# Designing a minibinder for a DUF771 domain-containing protein

The target is a DUF771 domain-containing protein, or possibly one domain of it. Its site combines a helical surface with an adjoining loop.

Target sequence: MQALKVAAVPMHVKNMDKYVLVDKEAYNKLLDQTTHGRTWIMDDLRIWCGDKSIKWIKENILENPKYSRQIGRMEQQGQIIHKGRGSAWKFKASVMADFLESHWEELPW

Starting binder, 76 residues: SLSEEEKEEIKKLIIEAVERLRGDSPYLNKSIDALIEAVEKGDMKAADDAMDTVLFYNPEAEDVFPYVVELLEKLE

A model of the two together, with the target as the first chain:
Amino acid sequence: MQALKVAAVPMHVKNMDKYVLVDKEAYNKLLDQTTHGRTWIMDDLRIWCGDKSIKWIKENILENPKYSRQIGRMEQQGQIIHKGRGSAWKFKASVMADFLESHWEELPW
Amino acid sequence: SLSEEEKEEIKKLIIEAVERLRGDSPYLNKSIDALIEAVEKGDMKAADDAMDTVLFYNPEAEDVFPYVVELLEKLE
């Protein structure tokens, strides 16, 4: 995962700590918005997964028979793009992030 | 059907094309070594996996690999 770059509260905000309290649901929604409208390449997905290898991504997600129906649907909907052998992998970031969230207990981190 | 001489010429063309992708990264060069080994053995799964790794380390492979795949398909 490329680190979310969160701008610090400007230092000229009077009597303000560097941190704010946010509702947990609003915080989670904000995290979702960091993936909205983004296209990921393989490196983005690797980093999002915590610097997992390409092999890990392929074996445990993209080519795992357990997820083949779900991955197949994402491919048919243009949410995973791999135009053929030797071509780049492209992903709809929000869909992949949701997939990972839904299956995180099942994956061999 | 292809003669053994024709198959070897195709493998040579593949190797020449992928050798141009080498750079300073030992990880890139290792993945190119793996691709060449896979091609020489006729191991198409290993070749596909190696191409994904090469492309990861050198995006310029995207311009070369359509040609490589065309040649690989002649070997299959």

The target's helices contribute D43, R46, I54, K58 and E63, and its loop contributes H82 and R85 through W89. All structures and changes in binding here are computed, not measured. Substitutions are always in the binder, and each design is made from, and compared with, the current lead.

## Helices 3 and 4 across the site

Problem: The first design carries T53D and V69N. T53 grazes target I54, and V69 packs on target R85. Is the pair predicted to help, hurt or be neutral?

Solution: It helps greatly and becomes the current lead. D53 still grazes I54, while N69 adds a hydrogen bond to R85, a plausible contributor. Binder D48 moves its salt bridge from R85 to target K58, and binder M51 now packs on R85.

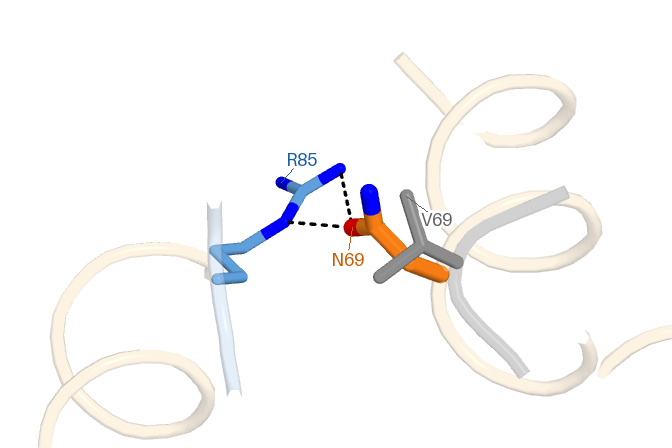
V69N beside target R85, with the old side chain gray, the new one orange and target residues blue. Throughout, dashed lines are the polar contacts of just the one model drawn; the text counts only contacts that most of the models share.

Problem: F65 rests on target G86, and L72 on target R85. Would F65R with L72F change predicted binding?

Solution: Yes, it is much weaker, with no reliable pose. An arginine near R85 may be repelled, or the larger F72 may not fit.

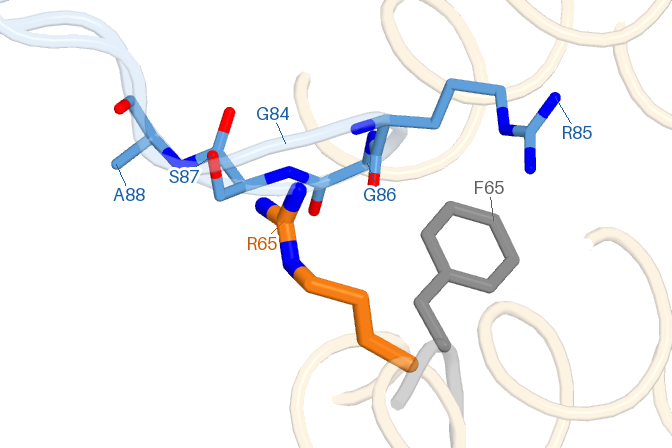
F65R near target G84 to A88, overlaid on the earlier pose.

Problem: F56 packs on target D43 and I54, and E76 pairs with target R85. After F56Q and E76D, is the binder expected to attach better?

Solution: No, less well. D76 keeps the salt bridge, but Q56 loses D43, suggesting that a polar side chain covers this patch poorly.

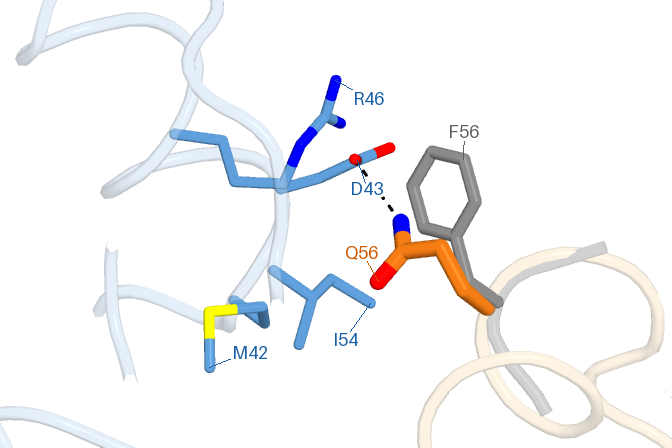
F56Q with target D43, R46 and I54.

Problem: E73 brushes target R85, and E76 forms a salt bridge with it. Characterise the predicted outcome of E73V with E76H.

Solution: Binding is greatly impaired. Neither new residue holds a contact, and binder N69 loses its hydrogen bond to R85. Removing negative charge around the arginine is the likely cost.

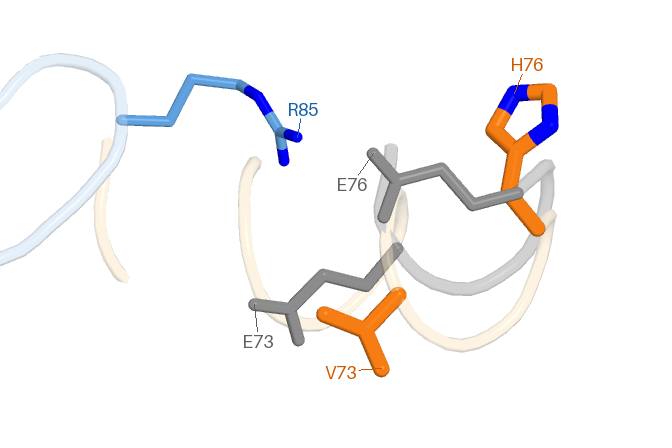
E73V and E76H beside target R85.

Problem: K45 pairs with target E63 near target K58, while E73 and E76 flank target R85. Rate the predicted effect of K45E, E73K and E76Q.

Solution: They hurt badly, leaving no dependable pose. The reversals would set acid against E63 and base against R85, probably creating repulsion.

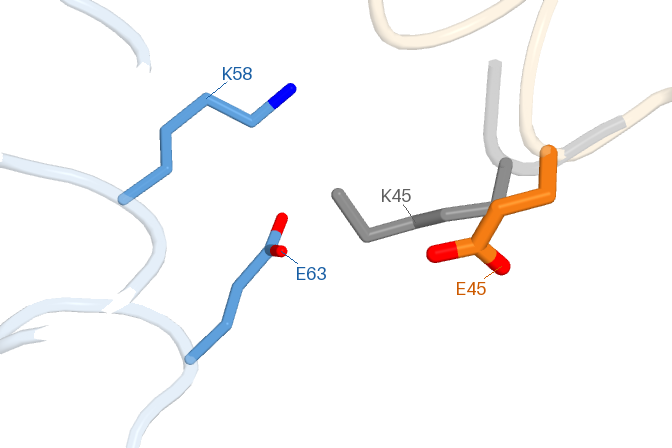
K45E with target K58 and E63.

Problem: E8 and K41 have no steady target contact, while N69 hydrogen-bonds to target R85. Would E8K, K41S and N69V alter modelled binding?

Solution: Yes, it weakens. V69 packs without the hydrogen bond, and binder D48 swings back from target K58 to R85. This supports a role for N69 without isolating it.

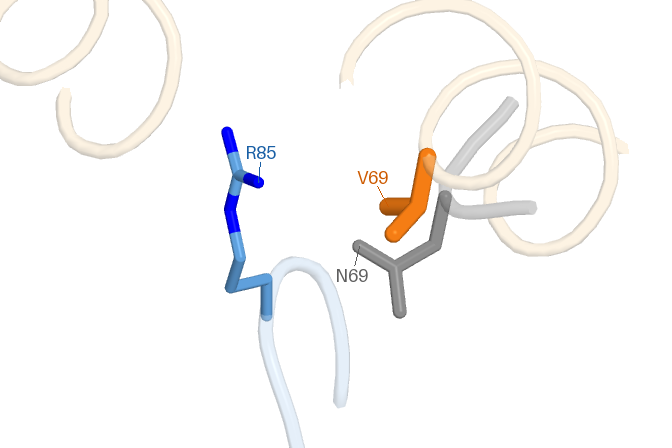
N69V beside target R85.

## The middle of the interface

Problem: D48 pairs with target K58 and touches target R85, F65 covers target G86, and L72 packs on R85. Do D48F, F65Y and L72N give better predicted attachment?

Solution: No, far poorer, in a different pose. Y65 hydrogen-bonds to R85, but F48 only skims it and N72 loses contact. The new bond apparently cannot repay the lost salt bridge and packing.

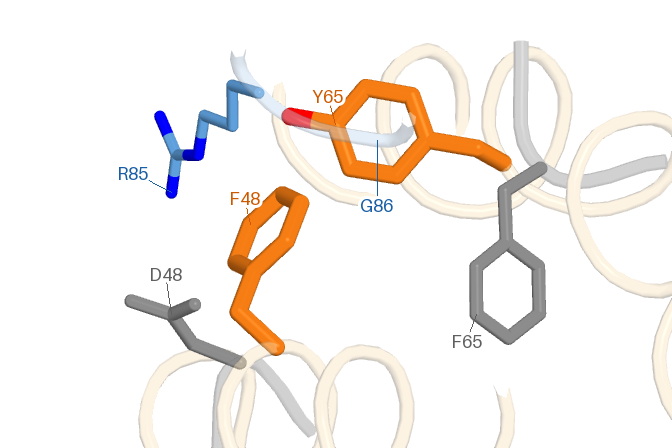
D48F and F65Y near target R85 and G86, with the old binder overlaid on the new pose.

Problem: M44 grazes target R85, D49 pairs with target K58, and F65 rests on target G86. Characterise the computed outcome of M44Q, D49W and F65T.

Solution: Binding is severely impaired, and the pose is uncertain. Losing an acid at K58 or the ring over G86 could each be responsible.

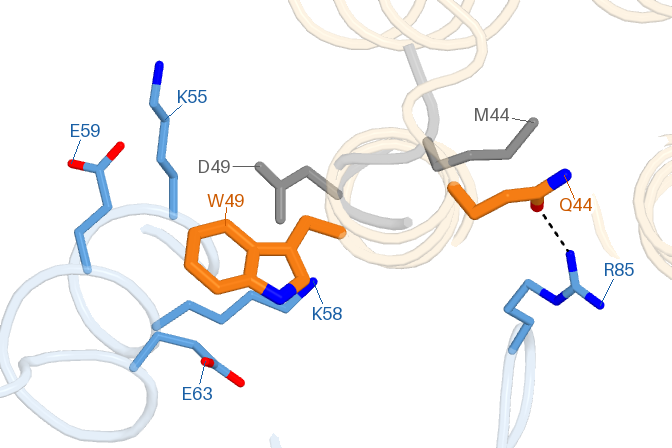
D49W and M44Q with target K58, E63 and R85.

Problem: D49 and D52 pair with target K58, D52 also hydrogen-bonds to target W89, and L72 packs on target R85. Should D49N, D52Y and L72K help or hurt in the model?

Solution: They hurt greatly, and no convincing pose emerges. K58 is deprived of acidic partners and R85 gains a positive neighbour, both probably unfavorable.

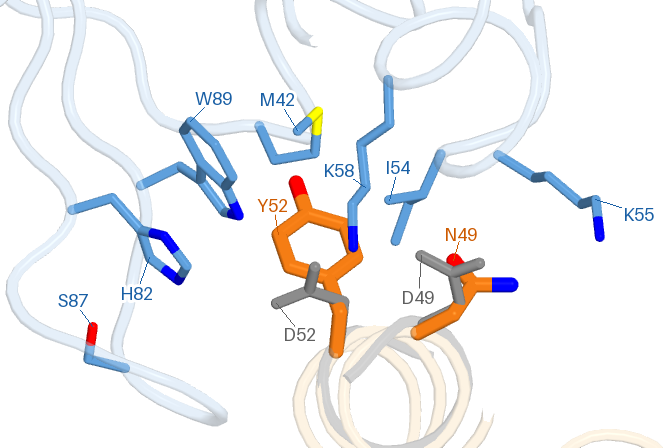
D52Y and D49N near target K58 and W89, overlaid on the earlier pose.

## From target I54 to the loop

Problem: F56 lies on target D43 and I54, and E73 only brushes target R85. Would F56L with E73D change predicted binding?

Solution: Yes, it is stronger, and this becomes the current lead. L56 also reaches target R46, and the shorter D73 forms a salt bridge with R85. Binder D52 gains packing on I54, and binder N69 a backbone hydrogen bond to R85. A better fit at either position could explain the gain.

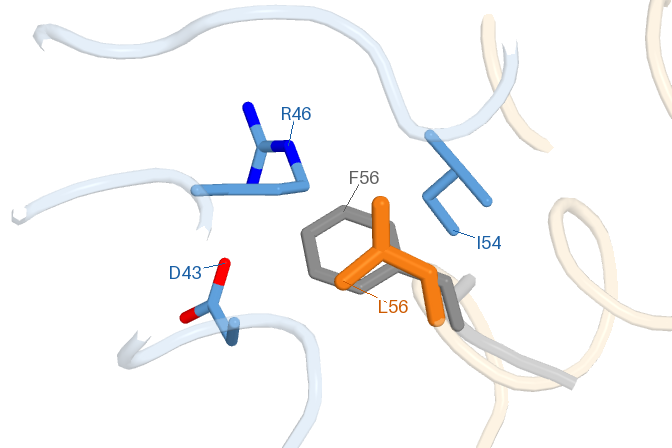
F56L with target D43, R46 and I54.

Problem: L55 packs on target S87 and A88, and E76 pairs with target R85. After L55Y and E76Q, is attachment predicted to improve?

Solution: No, it declines. Y55 keeps only A88, and Q76 scarcely meets R85. Neutral glutamine cannot form the salt bridge, which may account for part of the loss.

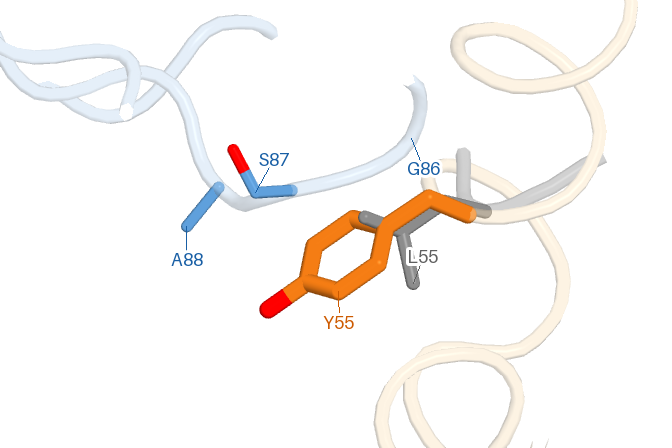
L55Y against target G86, S87 and A88.

Problem: D48 pairs with target K58 and touches target R85, and F65 covers target G86. Characterise the modelled outcome of D48N with F65M.

Solution: Binding is greatly impaired, with no trustworthy pose. Mild as the substitutions look, they remove a charge and a flat ring, and either may matter.

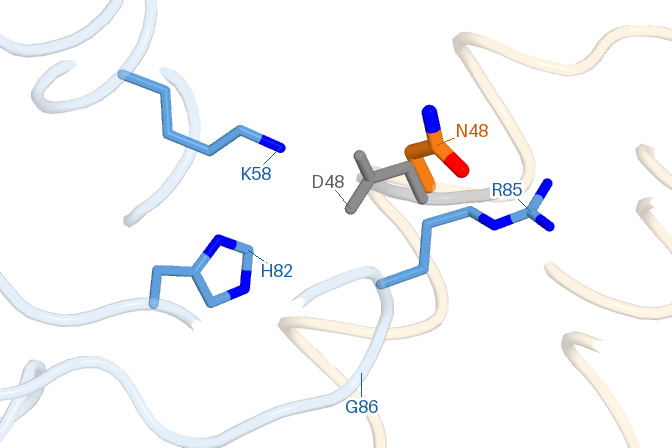
D48N near target K58 and R85.

Problem: D53 grazes target I54, while L56 packs on target D43, R46 and I54. Rate the predicted effect of D53W with L56N.

Solution: They hurt badly. W53 packs on target R46, S53 and I54, but N56 loses R46. The added bulk apparently cannot replace the acid, the leucine or both.

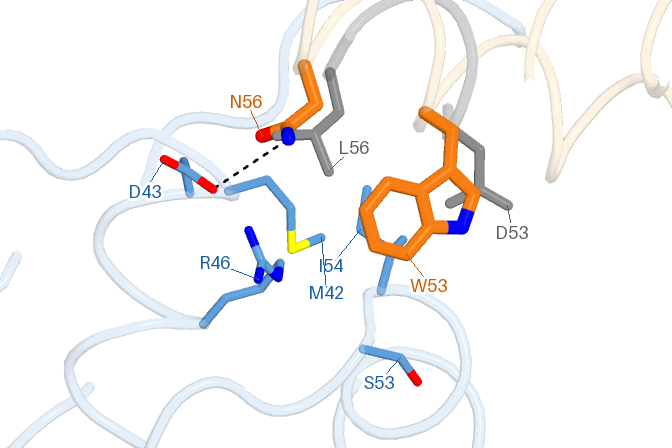
L56N and D53W with target D43, R46, S53 and I54.

Problem: From those same contacts, would D53S with L56F change computed binding?

Solution: Yes, it is much weaker. Both new residues touch what the old ones did, although binder D52 loses its packing on target I54. The contacts hardly explain so large a drop.

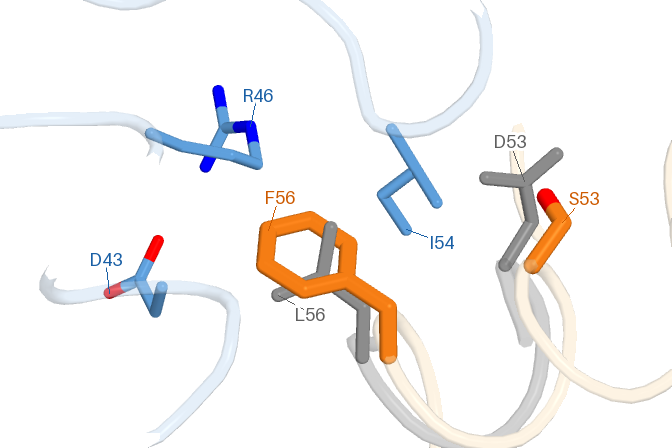
L56F and D53S with target D43, R46 and I54.

## Around target R85

Problem: Loop residue D24, I32 in helix 2 and A47 in helix 3 have no steady target contact. Do D24T, I32V and A47V give better predicted attachment?

Solution: Yes, it attaches better and becomes the current lead. V47 grazes target R85, and binder M44 now packs on it while binder D48 no longer does. T24 and V32 make no steady contact, so the cause is unclear, perhaps a subtle repacking.

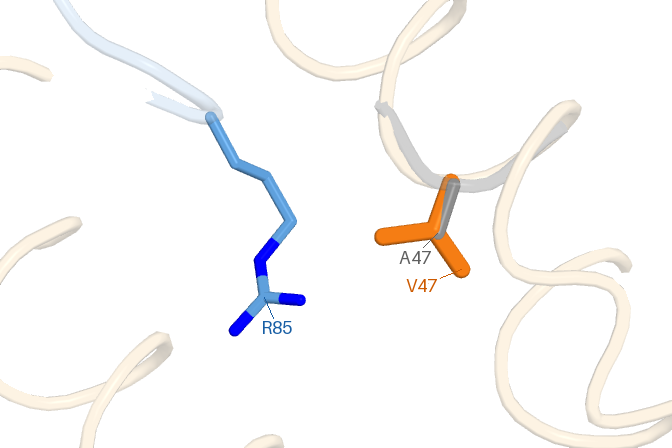
A47V beside target R85.

Problem: F65 covers target G86, and D73 pairs with target R85. Characterise the predicted outcome of F65T with D73Y.

Solution: Binding is greatly impaired. T65 just skims target G86 and S87, Y73 loses contact, and binder N69 loses its backbone hydrogen bond to R85. The hold on the loop seems to loosen.

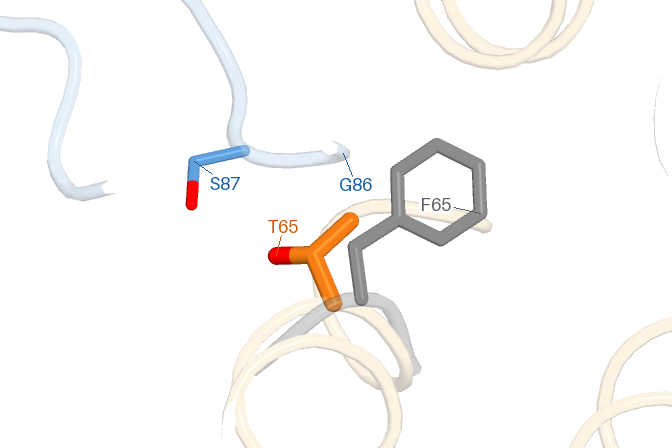
F65T near target G86 and S87, with the old binder overlaid on the new pose.

Problem: M44 packs on target R85, M51 on target R85 and G86, and E76 pairs with R85. Are M44D, M51L and E76Y predicted to help or hurt?

Solution: They hurt. L51 preserves its contacts, but D44 and Y76 lose theirs. Evidently an acid added near R85 need not engage it.

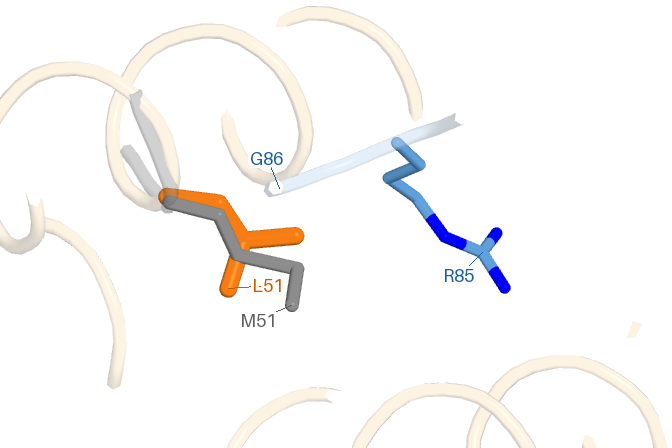
M51L against target R85 and G86.

Problem: D48 pairs with target K58, and L72 packs on target R85. Would D48Q with L72K change expected binding?

Solution: Yes, it is far weaker, with no reliable pose. An acid is removed and a base added opposite a positive surface, probably spoiling the charge match.

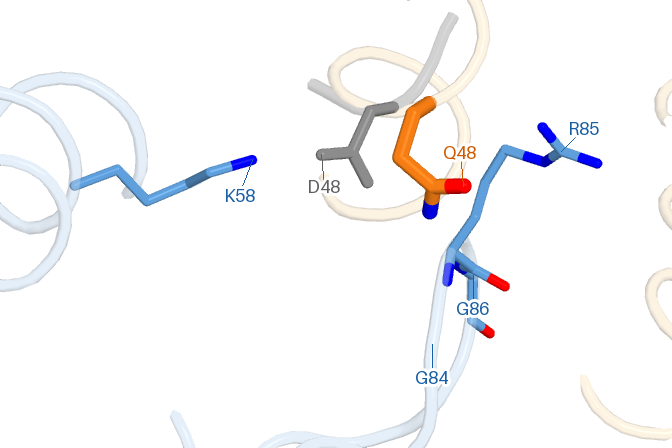
D48Q near target K58 and R85, overlaid on the earlier pose.

## What the target wants

The best design carries D24T, I32V, A47V, T53D, F56L, V69N and E73D. It is predicted to bind far better than the start, with a confidently modelled interface.

Final sequence: SLSEEEKEEIKKLIIEAVERLRGTSPYLNKSVDALIEAVEKGDMKAVDDAMDDVLLYNPEAEDVFPYVNELLDKLE

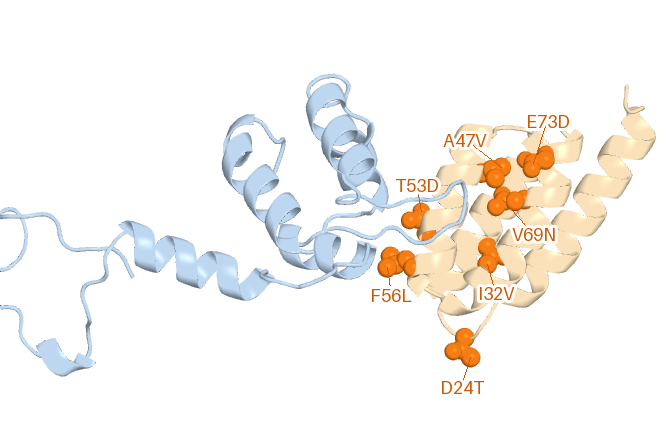
The final complex, with the target pale blue, the binder pale orange and the substituted side chains as orange spheres.

The predictions favor surrounding target R85 with acids at binder positions 73 and 76, a hydrogen-bonding asparagine at 69, and hydrophobic packing from M44, M51 and L72. They favor binder aspartates at 48, 49 and 52 around target K58, with D52 also bonding to target W89, and binder K45 opposite target E63. Binder F65 covers target G86, L55 meets target A88, and L56 spans target D43, R46 and I54. Binder D53 also seems worth keeping despite its slight contact.

The models argue against neutralising these acids, placing positive charge near R85, replacing F65 or making position 56 polar. Because the substitutions came in groups, each single-position preference remains an inference.